# Shaping a minibinder against a C2 domain-containing protein

The target is a C2 domain-containing protein from Gnathostomata (jawed vertebrates), possibly represented by just one domain.

Target sequence: MSGNSCQQWVPTHVLVTVLRGRGLQGKSKQGTSDAYAIIQLGKEKYSTGVAEKTTEPEWGEECTFELQPDALESGRLVLTVMHRGLVVQDVFLGQAVIQLGEVFHQSRCLKNHPLGENVDAHFF

Starting binder sequence: MKKKYFAYVQLWFKLNNGKKIYALIMPLYEDKKGEIEANIRYFRTKKALQKYYEKLIKEEEKQ

Structure prediction before any mutation:
């Protein structure tokens, strides 16, 4: 039994830091946006503060999600960037869907690497 | 030429053995193929990720 099998590493939490946005569409008269980001995993949701009057918001905010047993099979982390409306509804600026299983399994192939390594991924 | 990214997101997986895995995810804003693509880079430490991220941002601002 011992010494001949690989231990199964299982993630228990994922910490998400929304570092910044870039090149966002400006929705104001000055060509900027009052941007915020929403991070969602299943029923759990986190919204950043609003970065005002910018197309390159620097949020740097982080949140932690506790992972359910099926997170690697079906967990999808959804990043949505919005413009805050004052009188009208908020406006969609962009979205990315991150499949946690794909990110995690690729990272296992890179263990013991001292340097970062680019990996192409598809997001829908 | 550098690809256009609309966001920079750091992920940190906490494993049941106490180890950590960091990934920097850079979704593209525009893709001529009609699909959204992303580059992902993996790091063993947060410090290594932050160093790469700062270099990347600095280089893009020179463009």
């Amino acid at each position: 039994m011992s010494g001949n099998s690989c231990q199964q590493w299982v993630p228990t939490h994922v910490l998400v830091t929304v570092l910044r946005g870039r090149g966002l569409q400006g929705k104001s008269k000055q060509g900027t946006s009052d941007a915020y980001a929403i991070i969602q995993l299943g029923k759990e949701k986190y919204s950043t503060g609003v970065a005002e009057k910018t197309t390159e918001p620097e949020w740097g905010e982080e949140c932690t999600f506790e992972l359910q047993p099926d997170a690697l099979e079906s967990g999808r982390l959804v990043l949505t960037v919005m413009h805050r409306g004052l009188v009208v509804q908020d406006v969609f600026l962009g979205q990315a869907v991150i499949q946690l299983g794909e990110v995690f399994h690729q990272s296992r192939c890179l263990k013991n690497h001292p340097l970062g390594e680019n990996v192409d991924a598809h997001f829908f | 030429m550098k690809k256009k990214y609309f966001a920079y997101v750091q992920l940190w997986f906490k494993l049941n053995n106490g180890k950590k895995i960091y990934a920097l995810i850079m979704p593209l804003y525009e893709d001529k193929k009609g699909e959204i693509e992303a580059n992902i880079r993996y790091f063993r430490t947060k410090k290594a990720l932050q160093k790469y991220y700062e270099k990347l941002i600095k280089e893009e601002e020179k463009q």

None of these binders has been made or assayed; every structure and every effect on binding is a computed prediction.

## 1. Binder position 13

The swap F13->H, in the binder's first strand, is expected to reduce affinity sharply. Phenylalanine rests against the target's P11, V14, L100, V103 and F104. Histidine hydrogen-bonds to target S107 but lets go of L100 and V103, and binder L15 and Y42 also lose packing. A polar ring probably suits this greasy patch poorly. The starting design remains the parent, the best so far and the basis for the next candidate.

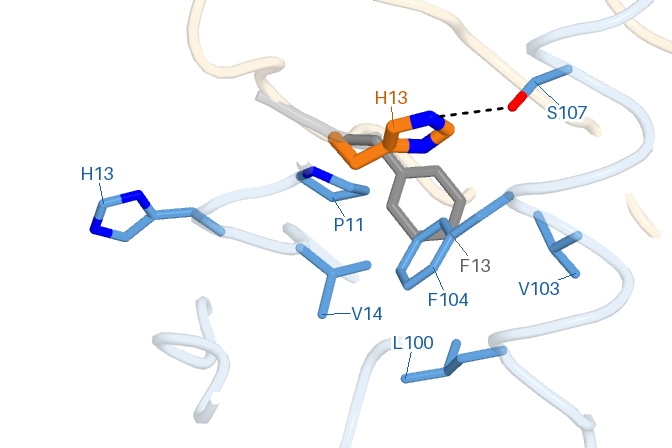
F13->H near target P11, V14, L100, V103, F104 and S107, with the old side chain gray, the new one orange and target residues blue. The close-ups each come from a single predicted structure, whose polar contacts are dashed; a bond that most other predictions lack is treated as absent in the text.

## 2. Binder position 35

With the loop swap E35->R, the candidate is inferior by the score and is dropped. Glutamate only grazes target F124, and arginine finds no lasting partner. The charge reversal may matter, but the contacts offer no explanation.

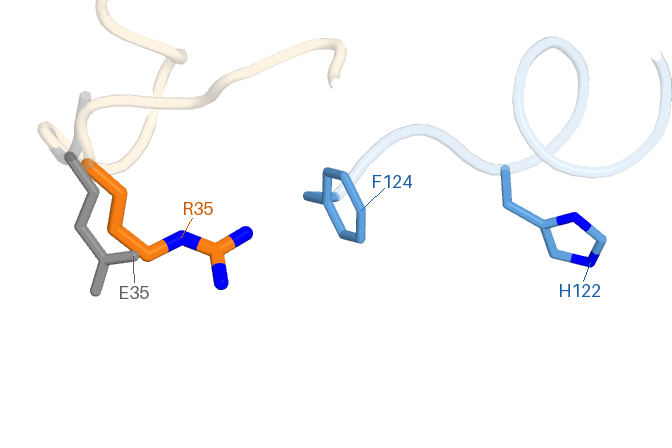
E35->R beside target H122 and F124.

## 3. Binder positions 6 and 42

Pairing F6->Y in the first strand with Y42->N in the third gives a candidate less likely to bind, by the model. Y6 keeps its backbone hydrogen bonding to target R22 but leaves G94, Q95 and A96. Y42 covers target V103, Q106, S107 and L110 and hydrogen-bonds to the V103 backbone; the shorter asparagine reaches only L110. The pose also shifts. Either swap could be responsible, and neither is kept.

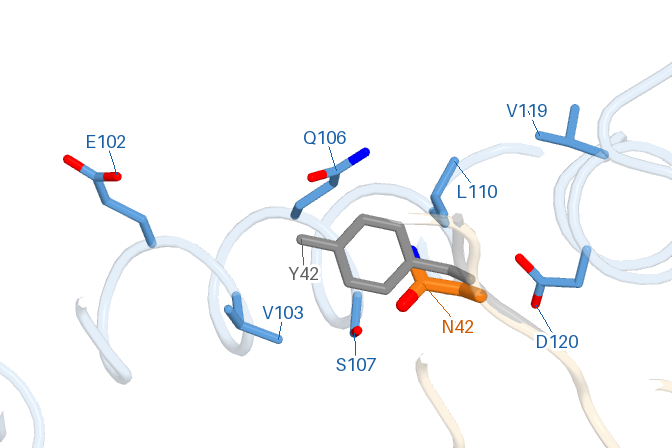
Y42->N with target V103, Q106, S107 and L110.

## 4. Binder positions 13 and 43

Together, the strand swaps F13->L and F43->L are expected to reduce affinity. Leucine at 13 retains target V14 and F104 but not P11, L100 or V103, suggesting that it is too small for the patch. Position 43 goes from no stable contact to brushing target A121 and H122. Their separate effects are unresolved, and the parent stands.

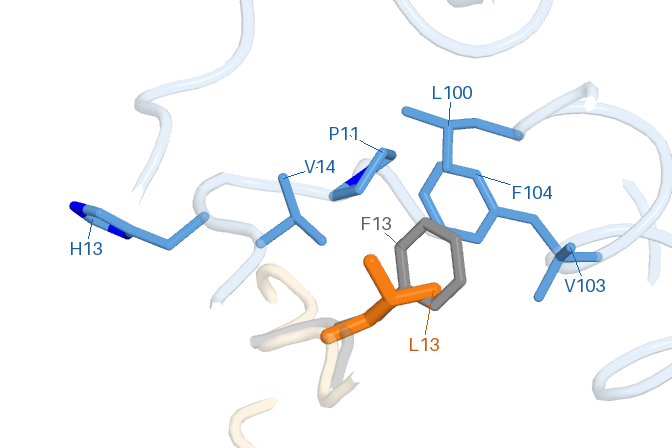
F13->L among target P11, V14, L100, V103 and F104.

## 5. Binder position 43

On its own, F43->L is also inferior by the score and is discarded. Leucine skims target G116, where phenylalanine has no regular partner, so the interface does not account for the decline. Candidate 4's setback therefore cannot be pinned on position 13 alone.

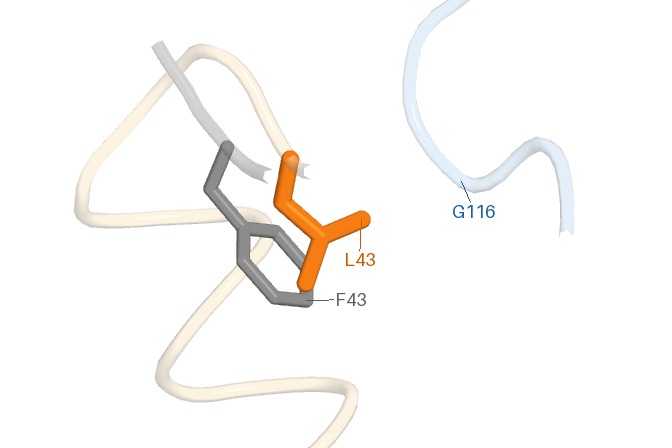
F43->L near target G116.

## 6. Binder position 14

The first-strand swap K14->E makes binding less likely, by the model. Both residues form the same backbone hydrogen bonds with target T12 and H13. An unfavorable effect of the negative charge is conceivable, though no lost contact shows it. Lysine stays.

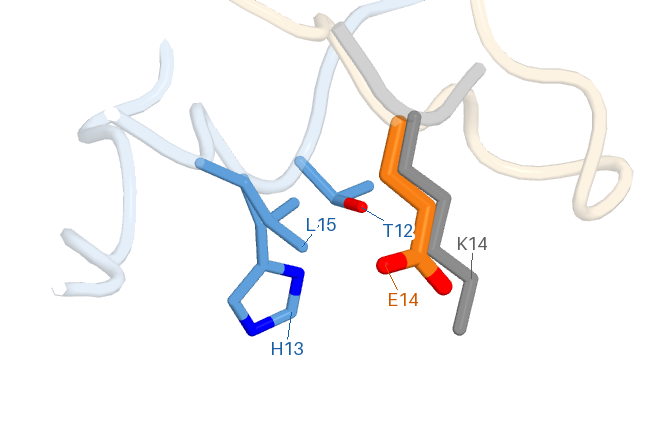
K14->E alongside target T12, H13 and L15.

## 7. Binder positions 17, 42 and 53

A candidate combining N17->M in a loop, Y42->E in the third strand and Y53->D in the helix is inferior by the score. Methionine lies against target W9, as asparagine does. E42 keeps only target S107, giving up the rest of tyrosine's footprint. D53 exchanges packing on target L19 and R20 for a salt bridge to R20. That ion pair may not repay the removal of two aromatic rings. The parent is unchanged.

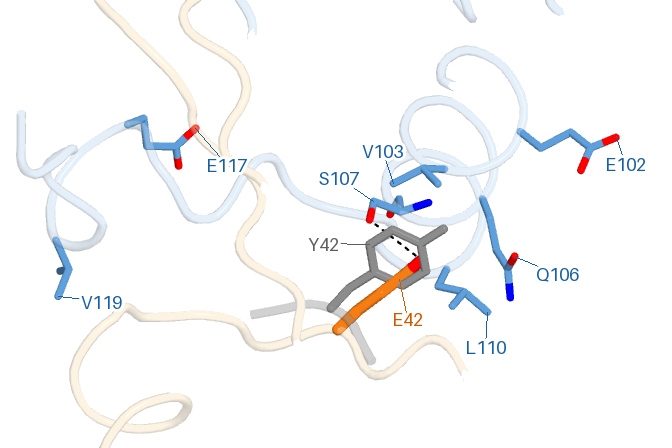
Y42->E facing target V103, Q106, S107 and L110.

## 8. Binder position 7

A7->L, in the first strand, is expected to enhance affinity. Alanine hardly reaches target L79, whereas leucine packs against it, and binder V9 now does too. Binder W12 also gains a hydrogen bond to target E62, although Y8, Q10 and F13 each shed some packing. The larger aliphatic side chain plausibly fills vacant hydrophobic space. This candidate becomes the parent.

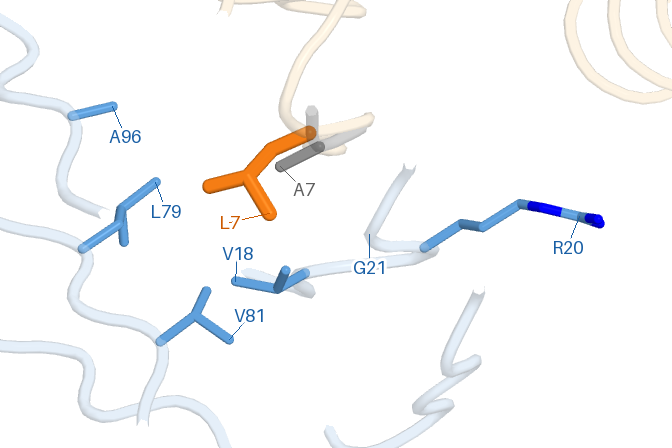
A7->L near target V18, L79 and V81.

## 9. Binder position 40

By the model, the third-strand swap I40->L leaves the candidate less likely to bind. Leucine keeps target F123 and packs on A121, but isoleucine's backbone hydrogen bonding to A121 disappears, as does the bond from binder W12 to target E62. Beta-branched residues favor strand geometry, which may explain why the isomers differ. Isoleucine is retained.

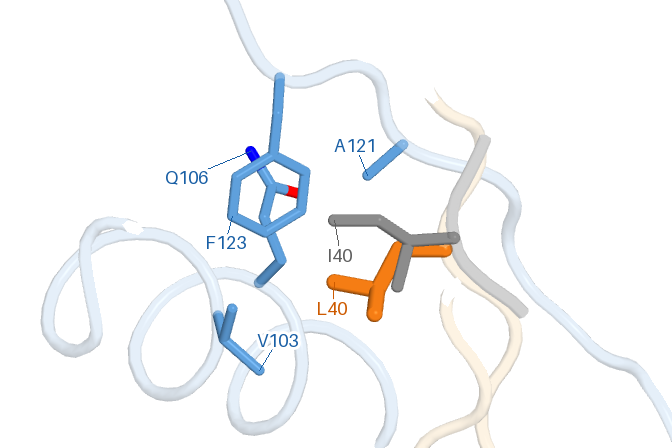
I40->L next to target A121 and F123.

## 10. Binder positions 6, 7 and 10

Three first-strand swaps, F6->Y, L7->S and Q10->I, yield a candidate far inferior by the score. Tyrosine again abandons phenylalanine's packing, here on target L24, V81 and G94 through A96. Serine scarcely meets target L79, and binder V9 loses it too. Isoleucine adds packing on target T17. Bringing two hydroxyl groups to a largely nonpolar surface is a likely cost, though no swap is isolated. All three are dropped.

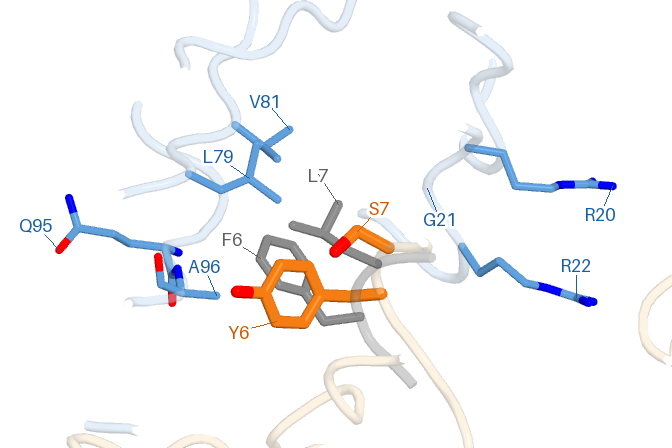
F6->Y and L7->S with target R22, L79, V81, Q95 and A96.

## 11. Binder positions 12, 16 and 36

With W12->K in the first strand and N16->K and I36->S in loops, the candidate is more likely to bind, by the model. K12 preserves backbone pairing and packing with target L15 while losing the bond to E62. K16 keeps only its backbone pairing with target V10. Serine hydrogen-bonds to the target's V97 backbone, whereas isoleucine merely skirts F123. Binder N17 also gains a bond to the backbone of target Q8. These new polar links may help, but the credit cannot be divided. All three swaps enter the parent.

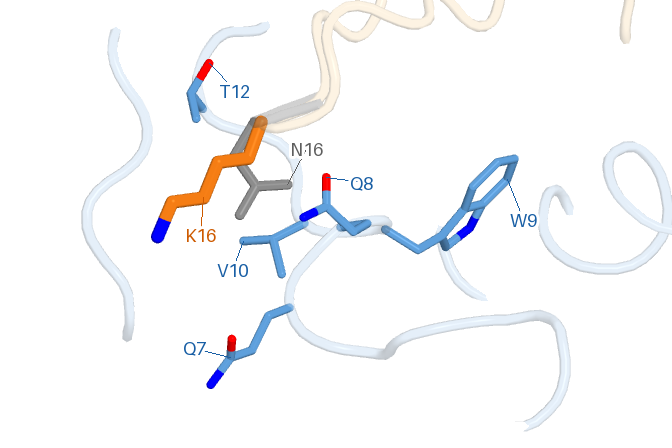
N16->K beside target Q8, W9, V10 and T12.

## 12. Binder positions 3 and 11

K3->I, in a loop, and L11->K, in the first strand, are together expected to reduce affinity greatly. The model cannot place this binder reliably, so its contacts are unknown. In the parent, K3 is only marginally near target R22, while L11 sits against V14 and V16. A charge forced onto those valines is the likelier culprit. Neither swap survives.

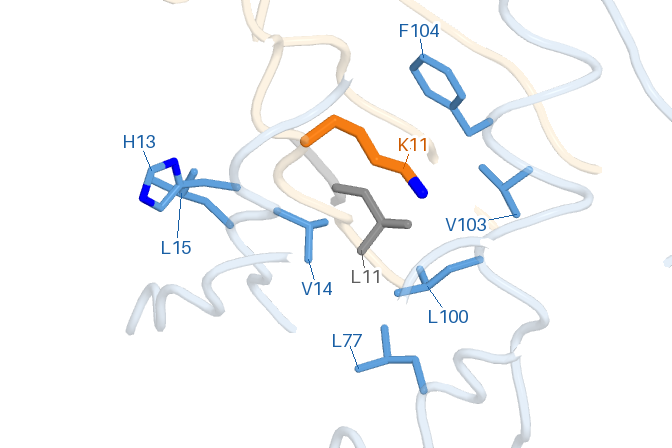
L11->K, with the variant overlaid on the parent's pose, near target V14, L77, L100 and V103.

## 13. Binder positions 35, 38 and 57

The combination of E35->A in a loop, A38->K in the third strand and I57->R in the helix is about level with the parent by the score. Positions 35 and 38 have at most glancing contacts before and after. Isoleucine packs on target R20; arginine forms a salt bridge with target E58 but brings its positive charge close to R20. Attraction and repulsion may cancel, and the parent is kept.

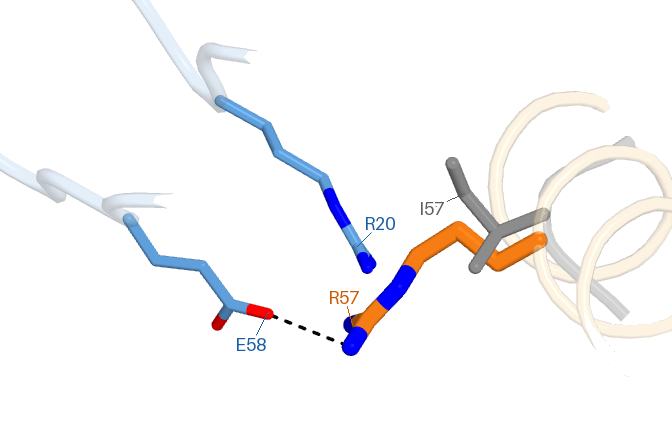
I57->R with target R20 and E58.

## 14. Binder positions 5 and 29

The loop swaps Y5->K and Y29->L make a candidate superior by the score. Neither tyrosine engages the target much. K5 packs on target G23 and hydrogen-bonds to the L93 backbone, while L29 settles on V81, G94 and Q95. Binder F6 turns from target L24, V81 and G94 toward R22, and L7 gains V18. Recruiting both loops seems to broaden the interface, and the pair is carried forward.

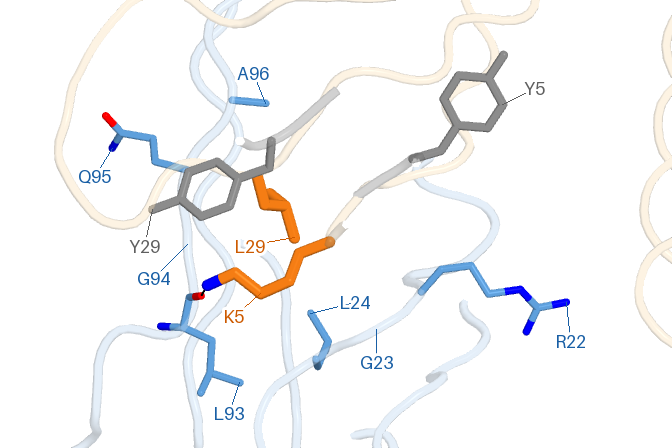
Y5->K and Y29->L around target G23, L93, G94 and Q95.

## 15. Binder positions 8 and 57

Y8->L in the first strand, with I57->L in the helix, leaves the candidate much less likely to bind, by the model. Tyrosine spans target L19, R20 and R22; leucine preserves the backbone bonds but packs only on R20. L57 loses isoleucine's hold on target R20, and the pose moves. An aromatic face probably suits these arginines better, although either swap may contribute. The parent holds.

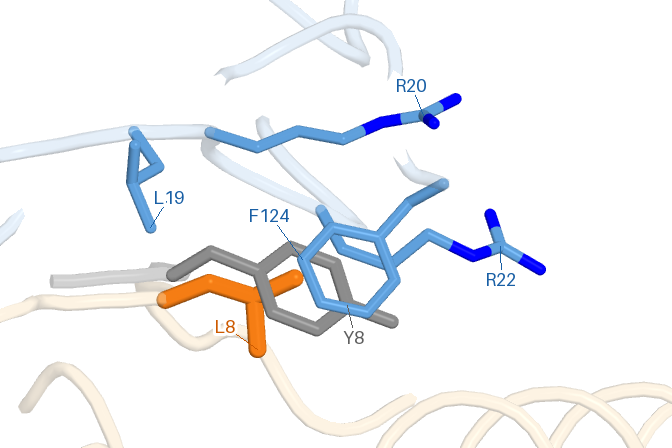
Y8->L against target L19, R20 and R22.

## 16. Binder positions 8, 11 and 44

Combining the first-strand swaps Y8->L and L11->Q with the loop swap R44->L is expected to reduce affinity severely. L8 again loses packing on target L19 and R22. Glutamine barely meets target V14 and V16, consistent with position 11 needing a nonpolar residue. L44 gains target L110, where arginine has only fleeting contacts nearby, evidently without making up the difference. The candidate is set aside.

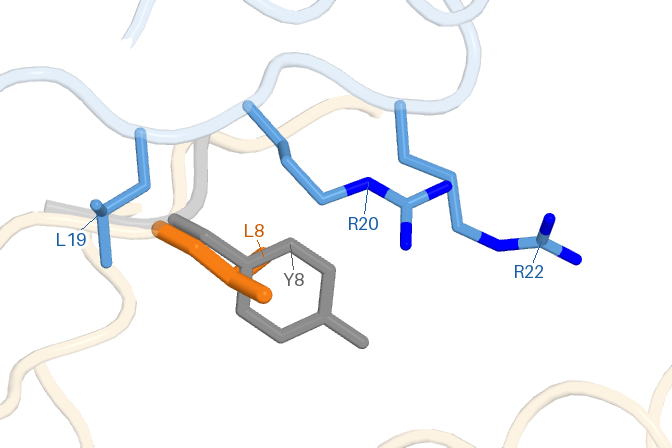
Y8->L with target L19, R20 and R22.

## The resulting design

Candidate 14 is the best overall, carrying Y5->K, A7->L, W12->K, N16->K, Y29->L and I36->S. It is far superior to the start by the score, and its interface is predicted with confidence.

Final binder sequence: MKKKKFLYVQLKFKLKNGKKIYALIMPLLEDKKGESEANIRYFRTKKALQKYYEKLIKEEEKQ

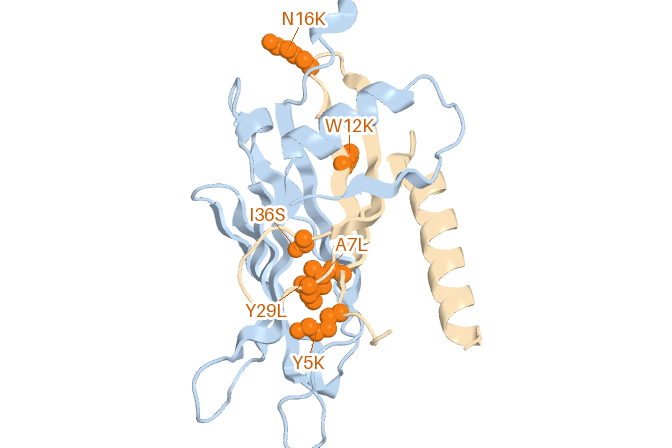
The final complex, with the target pale blue, the binder pale orange and side chains that differ from the start as orange spheres.

## What this target wants

The predictions favor a binder strand, roughly positions 6 to 17, that pairs backbone to backbone with the target from R22 to Q8. Along it, they favor hydrophobic side chains: leucine at 7 for target V18, L79 and V81, leucine at 11 for V14 and V16, and phenylalanine at 13 for P11, V14, V103 and F104. Of these, positions 7 and 13 have support from single swaps.

Aromatic residues also appear preferred at binder 6 and 8, by target R22 and R20, and at 42, on the target helix bearing V103 and S107, though these change only in combination. Isoleucine outperforms leucine at 40, beside target F123. At the margins, the favored design uses K5 and S36 to hydrogen-bond to target backbone, and L29 to cover target V81, G94 and Q95.

The predictions disfavor polar residues at binder 7, 11 and 13, tyrosine at 6, and smaller replacements for Y8 or Y42. They also disfavor K14->E, E35->R and F43->L, for reasons the contacts leave open. A new hydrogen bond or salt bridge does not appear to compensate for giving up broad nonpolar packing.